# Mutating a helical minibinder against the methyltransferase CheR

The surface covered by the binder was a patch of two helices and neighbouring loops, mixing leucines and a methionine with serines and aspartates. It belonged to the chemotaxis protein methyltransferase CheR from Burkholderiales, of which the sequence here may represent one domain.

Target sequence: MSVLVVDDNRDSAESLALLLSMGGYSVRVAYDGREGLEAASELRPTVMLLDIGLPQLSGYEVARELGRRGDRPPLLIAMTAFCSETDKREAQRAGFHHHLAKPVDLAALQNLLKTVTPVGMPPAADGGSQRTGGSPLIAY

Starting 67-residue minibinder: MSYRERKKLELIELFRVAASNNQVFADAAKKLTARNGSKKEFEQLYKAFRVLMGQDSDAIEKVIKQL

Modelled complex:
């Protein structure tokens, strides 16, 4: 299972990637929204952890672009400072499947990733039609 | 059991205590220990602990320096 982490805070992105790699995931890091889109096209990750507060091209704009392409979109998990119902609704409209409040609860992230089929690929056309793809994160 | 192996087991316990409601770091230390992880790999794990937990541990740092 492959994971793409997109976060302009390099120390945070690299630290998270280290832990996920030690958890058995194949992880790549990008440090802005454009790099994230390029890496997503190239890697076709199963899951994408995407900071909303990216410079220049926000995480919302990245998510909308991935949805517009429609070709094997990753399962999108937002990392955001705020998880109000309004924030979650906006992220859901942009195409995010789950939301994690910052600072990221590492146990919650691990549990979420376990609900994604670790040996299978998500359906390319449907982009997470299972419970994990249709459910908001608020069930933590 | 060698000196280094005992110190790695000590690190597993120290990470478990320091991240009291989170086993992610103790589990990572356990995996590094099982694959005979280097001092550098434990240093990288401690950096991740500091960054993601927002705290230091003098005890963890001291044991890593003894590796």
């Amino acid at each position: 299972m492959s994971v793409l982490v997109v976060d302009d805070n390099r120390d945070s992105a690299e630290s998270l990637a280290l832990l996920l790699s030690m958890g058995g995931y194949s992880v790549r890091v990008a440090y802005d929204g454009r790099e994230g889109l390029e890496a997503a096209s190239e890697l076709r990750p199963t899951v994408m952890l995407l900071d909303i507060g990216l410079p220049q091209l926000s995480g919302y704009e990245v998510a909308r672009e991935l949805g517009r392409r429609g070709d094997r979109p990753p399962l999108l998990i937002a990392m955001t400072a705020f998880c109000s119902e309004t924030d979650k609704r906006e992220a859901q409209r942009a195409g995010f499947h789950h939301h994690l409040a910052k600072p990221v609860d590492l146990a919650a992230l691990q549990n979420l990733l376990k609900t994604v089929t670790p040996v299978g690929m998500p359906p390319a056309a449907d982009g997470g039609s299972q419970r994990t793809g249709g459910s908001p994160l608020i069930a933590y | 059991m060698s000196y280094r192996e005992r110190k790695k087991l000590e690190l597993i316990e120290l990470f478990r205590v320091a991240a009291s409601n989170n086993q992610v770091f103790a589990d990572a230390a356990k995996k590094l220990t099982a694959r005979n992880g280097s001092k550098k790999e434990f240093e990288q794990l401690y950096k991740a602990f500091r960054v993601l937990m927002g705290q230091d541990s003098d005890a963890i740092e001291k044991v890593i320096k003894q590796l």

All structures, and all judgments of whether binding rose, fell or held, came from computation rather than experiment. A script chose the binder mutations, and each step was built on and compared with the best design so far, called the current lead. The starting design, which could not be placed confidently on the target, was the first to hold that role.

1. The predicted interface for V17I/L52F was likely equal to that of the current lead. Both mutations enlarged a hydrophobic side chain, one on each of the binder's two helices. Neither design had a reliable pose, so there were no contacts to compare, and the starting sequence was kept.

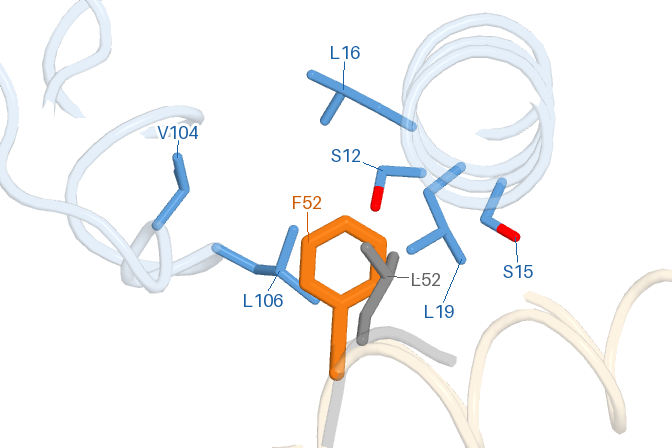
L52F beside target Ser15, Leu16, Leu19 and Leu106, with the old side chain in gray, the new one in orange and target residues in blue. Throughout, dashed lines are the polar contacts of just the one model drawn; the description keeps to bonds found in a majority of the models.

2. Variant I12V/V24L/S57F was predicted to be strongly affinity-enhancing and became the current lead. A confident pose appeared, with Leu24 on the binder's first helix resting against target Leu19, Leu106 and Gln110. Val12 and Phe57 made no steady target contact, but they could have acted through the binder's own fold, so no single mutation could be credited.

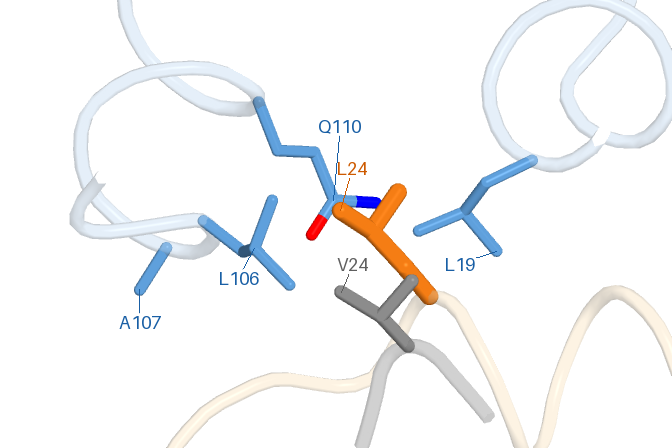
V24L with target Leu19, Leu106, Ala107 and Gln110.

3. With the current lead as the baseline, K31E/L52Y sharply lowered predicted affinity and was dropped. Binder Lys31 had lain against target Met22 and hydrogen-bonded to its backbone, while Leu52, on the second helix, had nestled among target Ser15, Leu16, Leu19 and Leu106. The variant had no reliable pose. Glutamate cannot donate that hydrogen bond, and a tyrosine ring may have crowded the leucine's site.

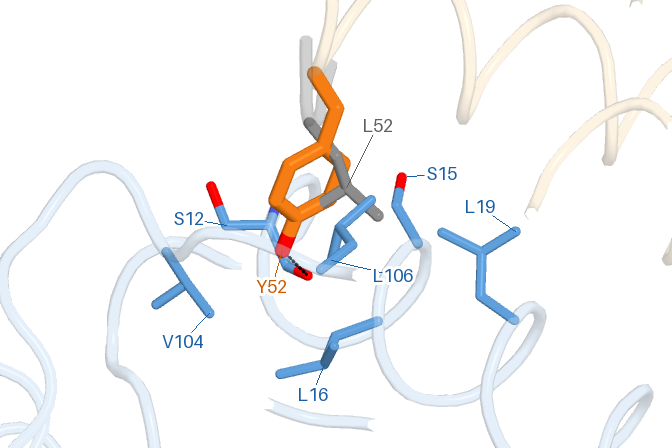
L52Y with target Ser15, Leu16, Leu19 and Leu106.

4. The L24V/L52V variant was modelled as a far worse binder than the current lead and was set aside. Both binder leucines had touched target Leu19 and Leu106, and with both shortened the pose became uncertain. Too much hydrophobic contact may have been removed at once from this particular design.

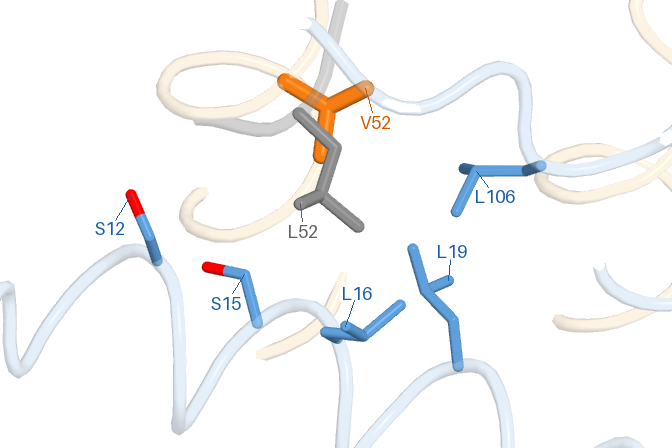
L52V with target Ser15, Leu16, Leu19 and Leu106.

5. The prediction for F25V/K31W/A48S was a large reduction in affinity, so the current lead stayed. Binder Phe25 had covered target Leu19 and Leu106, Lys31 had engaged target Met22, and Ala48 had sat against target Ser15. No dependable pose remained. Losing the ring over the leucines was a plausible cause, though the bulky tryptophan or polar serine could also have mattered.

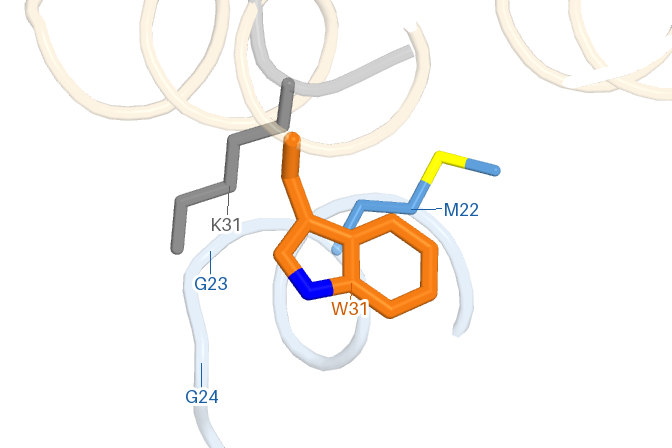
K31W with target Met22, Gly23 and Gly24.

6. For this binder, A28T/L45I/M53F was predicted to hinder binding severely and was discarded. Binder Ala28 had rested on target Met22, whereas Leu45 had only grazed target Leu18 and Leu19, and Met53 target Leu106. Those modest contacts did not explain why the pose was lost. Threonine and isoleucine branch close to the backbone and suit helices less well, which may have contributed.

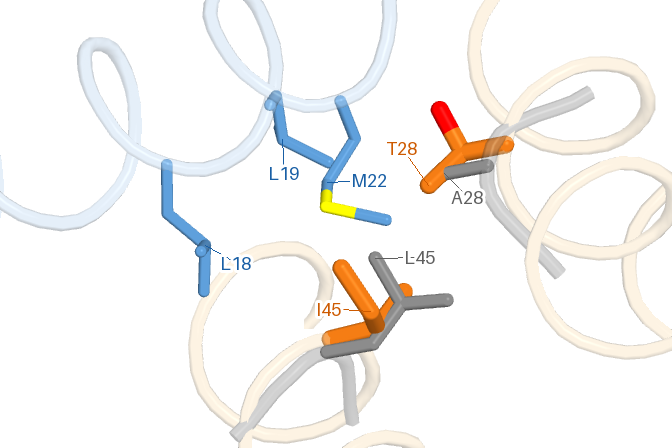
L45I and A28T with target Leu18, Leu19 and Met22.

7. The predicted interface for L52F was likely far worse than that of the current lead, which was retained. This mutation alone erased the confident pose. The site formed by target Ser15, Leu16, Leu19 and Leu106 apparently accepted leucine but not a rigid, flat ring. Step 1 could not have revealed this, since there had been no pose to lose.

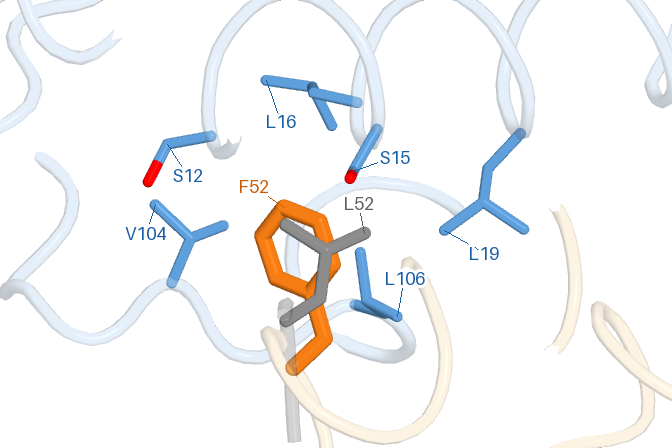
L52F with target Ser15, Leu16, Leu19 and Leu106.

8. Variant L24F was predicted to be affinity-lowering and was not kept. The ring preserved the leucine's contacts and also reached target Leu20 and Leu109, but the binder shifted. Binder Leu45 gained target Met22, while Lys31 lost its hydrogen bond and packing there and Asn22 left target Ala107. The extra local contact seemed to come at the expense of the overall fit.

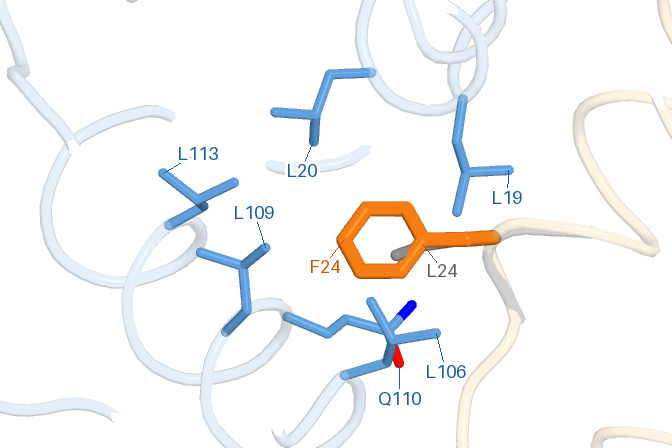
L24F with target Leu19, Leu20, Leu106, Leu109 and Gln110, the old binder laid onto the new pose.

9. Against the current lead, L24I/L45Y greatly lowered predicted affinity and went no further. The variant could not be placed reliably. Isoleucine may have fitted differently from leucine against target Leu19, Leu106 and Gln110, or tyrosine may have been too large where binder Leu45 had just brushed target Leu18 and Leu19.

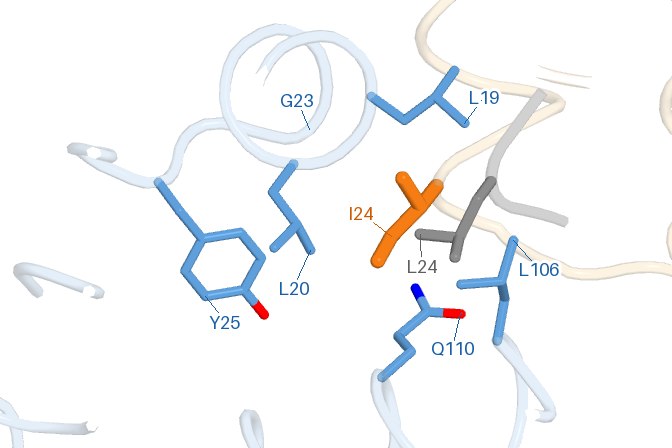
L24I with target Leu19, Leu20, Leu106 and Gln110.

10. The L24F/L32P/L52Y variant was computed to be a much poorer binder than the current lead and was dropped. It had no confident pose, and there were three suspects. Phe24 had already been unfavorable alone, Tyr52 put another ring in the site from step 7, and proline, which disrupts helices, replaced a binder leucine that had touched target Met22.

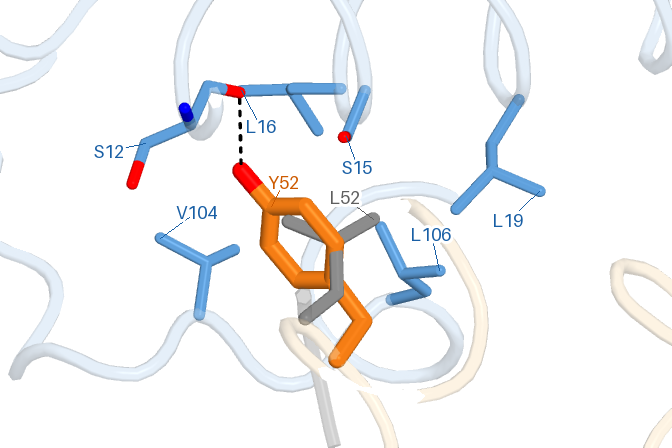
L52Y with target Ser15, Leu16, Leu19 and Leu106.

11. The prediction for N22A/L24M was a large gain in affinity, making it the current lead. Binder Asn22 had lain against target Leu106 and Ala107, but alanine made no steady contact. Met24 kept target Leu106 and Gln110 and exchanged Leu19 for Ala107. Binder Phe25 lost target Leu106, and Lys31 let go of target Met22. In return, binder Leu14 met target Pro103, Val17 met target Asp105, and Arg16 formed a salt bridge with that aspartate. The pair of mutations may have let the first helix settle onto this target loop.

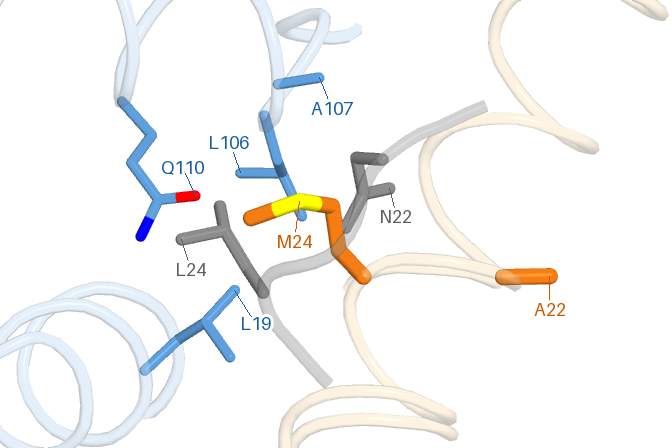
L24M and N22A with target Leu19, Leu106, Ala107 and Gln110.

12. In the model, F25Y/A28N/K47S hindered binding, and it was not adopted. Binder Tyr25 touched target Leu106 as well as Leu19, and Asn28 stayed on target Met22. Ser47, however, only skimmed target Ser15, where Lys47 had formed a salt bridge with target Asp11. New contacts elsewhere, including a hydrogen bond from binder Ser20 to target Asp105, did not compensate. The missing charge pair was a plausible but unisolated cause.

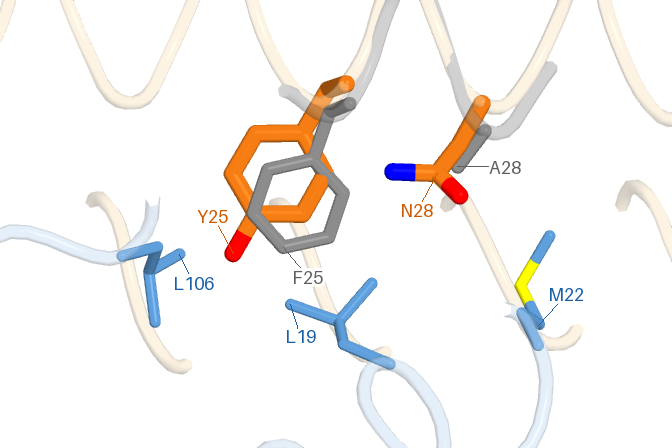
F25Y and A28N with target Leu19, Met22 and Leu106.

13. The predicted interface for F25L/L45M/L52E was likely worse than that of the current lead, which stood. Binder Glu52 hydrogen-bonded to target Ser15 and touched Leu106, Met45 settled on target Met22, and Ser20 and Ala48 gained contacts. But Leu25 lost the phenylalanine's hold on target Leu19, Ala28 and Leu32 left target Met22, and Met24 left target Gln110. Poorer packing along the first helix probably outweighed the gains.

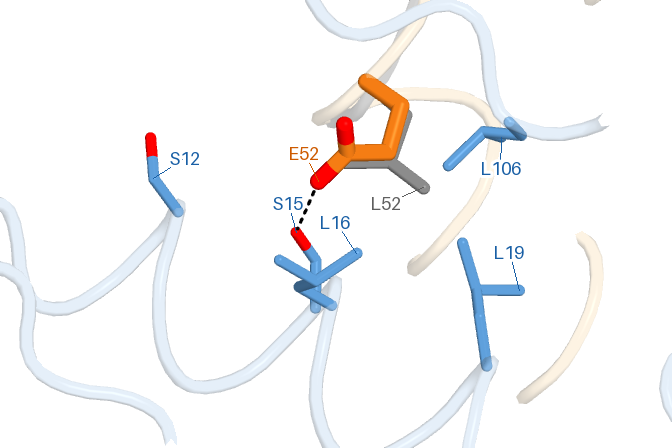
L52E with target Ser15, Leu16, Leu19 and Leu106, the old binder laid onto the new pose.

14. Variant M24V was predicted to be affinity-enhancing and became the current lead. Valine kept target Leu106 and Ala107 and traded Gln110 for Leu19, while binder Phe25 and Leu52 both regained target Leu106. A compact side chain apparently let its neighbours close around that leucine. Valine had also been the starting residue here, so its value seemed to depend on the surrounding sequence.

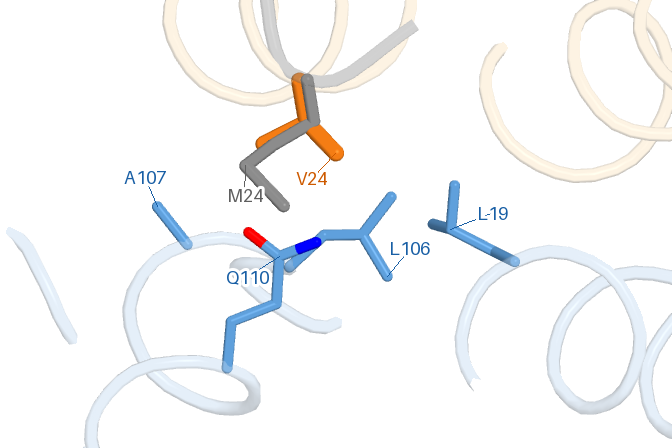
M24V with target Leu19, Leu106, Ala107 and Gln110.

15. L52R/A59T kept predicted affinity near the baseline of the current lead and was not carried forward. Binder Arg52 preserved the leucine's packing on target Ser15 and Leu106 and added hydrogen bonds to target Ser12 and Ser15. Thr59 sat on target Pro103, as alanine had. Arginine's flexible stem and polar tip seemed to suit this mixed site, though the cost of removing water from its charge may have offset the new bonds.

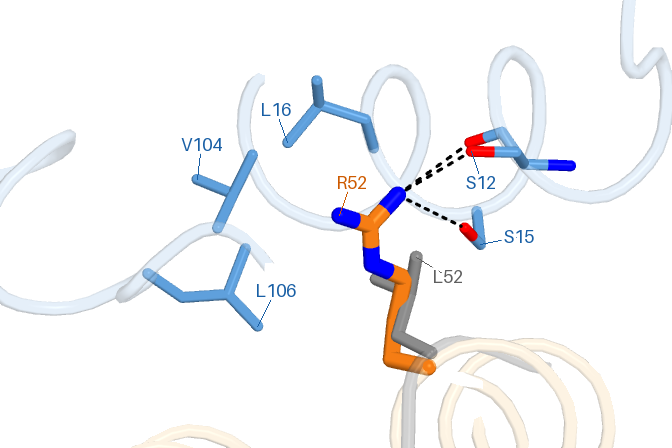
L52R with target Ser12, Ser15, Leu16 and Leu106.

16. The N21E/Q44R variant was modelled as a far weaker binder than the current lead and was discarded. Binder Asn21 had hydrogen-bonded to the backbone of target Val104 and Leu106. Glu21 still touched Leu106 but lost both bonds and brought a negative charge near target Asp105. Arg44 merely firmed up a slight contact with target Leu18, so position 21 was the likelier cause.

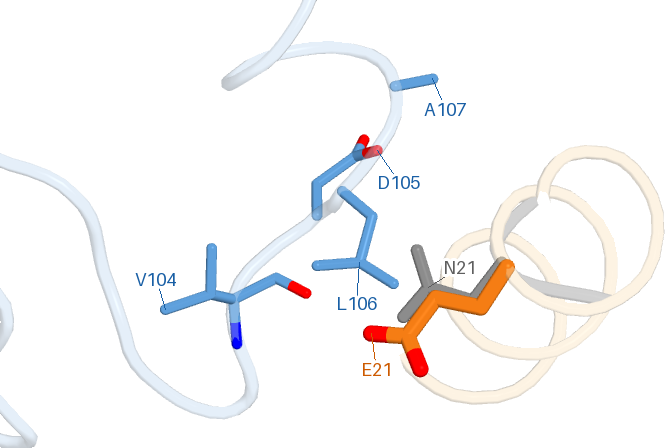
N21E with target Val104, Asp105, Leu106 and Ala107.

17. The prediction for R35K/L52V/D56S was affinity-neutral, leaving the current lead in place. Binder Lys35 lost a faint contact with target Met22, Val52 kept target Leu106 but not Ser15, and Ser56 loosened from target Pro103. Binder Phe25 also slipped off target Leu106. Valines at both 24 and 52 had abolished the pose in step 4, so this interface appeared more forgiving, perhaps owing to the loop contacts gained in step 11.

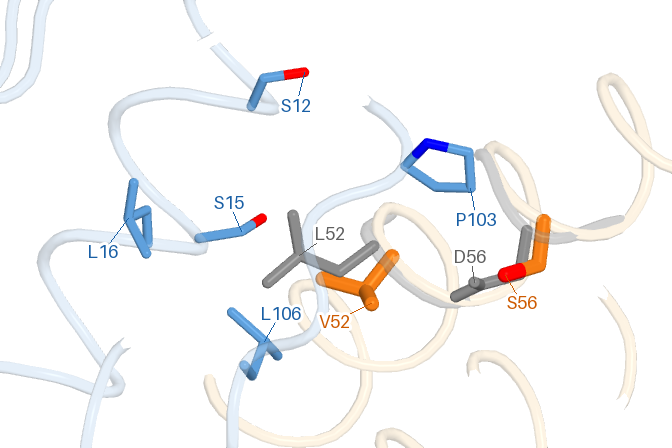
L52V and D56S with target Ser15, Pro103 and Leu106.

18. For this binder, A28V was predicted to be binding-neutral and was not kept. Valine retained the alanine's contact with target Met22 and also reached Leu19. There was evidently room for a slightly larger hydrophobic group, but filling it brought no clear benefit.

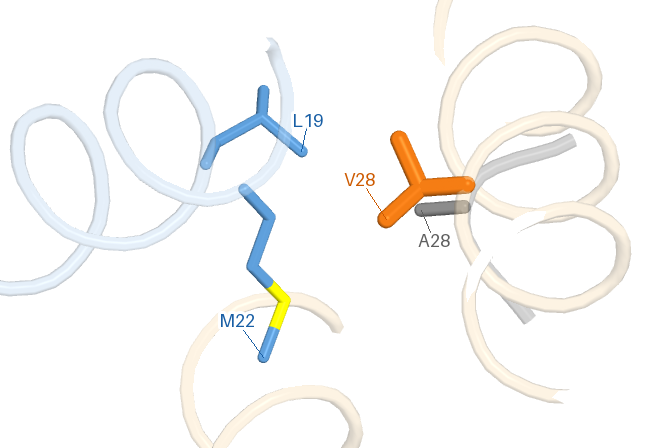
A28V with target Leu19 and Met22.

19. The predicted interface for E13D/A48K was likely far worse than that of the current lead, and the pair was dropped. Binder Asp13 lost only glancing contacts with target Gly134 and Ser135. Lys48 spread across target Glu14, Ser15 and Leu18, where alanine had touched just Ser15, while binder Val51 lost target Ser15 and Phe25 lost target Leu106. The long lysine may have propped the surfaces apart, although it was not tested alone.

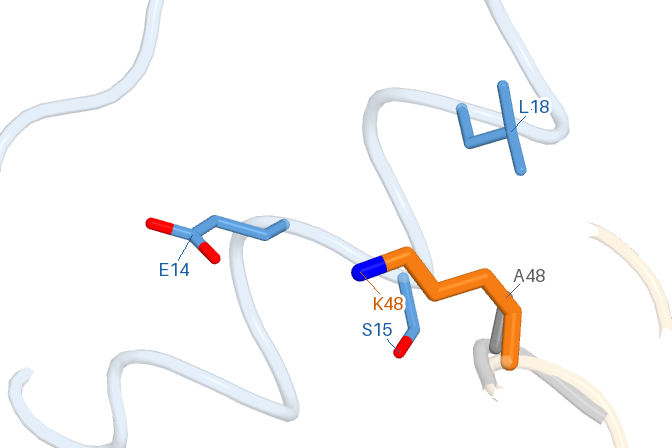
A48K with target Glu14, Ser15 and Leu18.

The best design overall came from step 14, with a confident interface and far better predicted binding than the start. It carried I12V/N22A/S57F, position 24 having returned to valine. None of those three residues made a steady target contact, so their effects were presumably indirect.

Final sequence: MSYRERKKLELVELFRVAASNAQVFADAAKKLTARNGSKKEFEQLYKAFRVLMGQDFDAIEKVIKQL

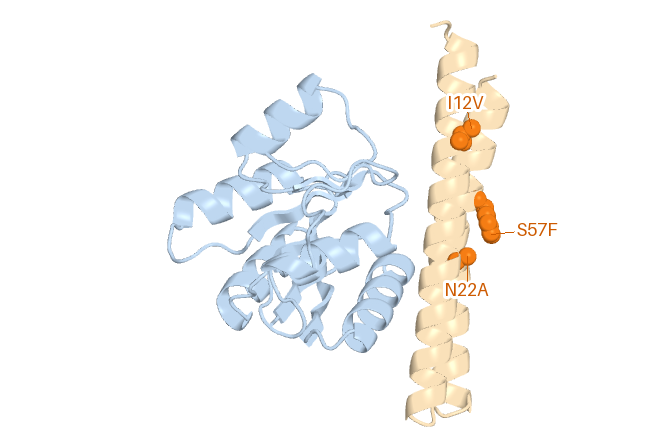
The final complex, with the target in pale blue, the binder in pale orange and side chains that differ from the start as orange spheres.

For this target, the predictions favored a hydrophobic centre over its Leu19 and Leu106, supplied by a compact valine at binder position 24, phenylalanine at 25 and leucine at 52. Position 52 also accepted arginine or valine in the later design, each alongside other mutations. Small residues suited the close approaches, with alanine or valine at 28 against target Met22, and Ala48 and Val51 against target Ser15.

Around that centre, the favored design used binder Asn21 to hydrogen-bond to the backbone of target Val104 and Leu106, Arg16 to pair with target Asp105, and Lys47 to pair with target Asp11. Binder Gln55 hydrogen-bonded to target Ser12, while Leu14, Val17, Asp56 and Ala59 covered target Pro103 and Asp105.

The clearest things to avoid were aromatic rings at binder positions 24 and 52, where phenylalanine alone lowered predicted binding. Combined mutations also argued, less directly, against glutamate at 21, smaller side chains at 25, losing the charge at 47, a long side chain at 48 and proline within a helix. Added contacts often brought no predicted gain, particularly when they displaced neighbouring ones.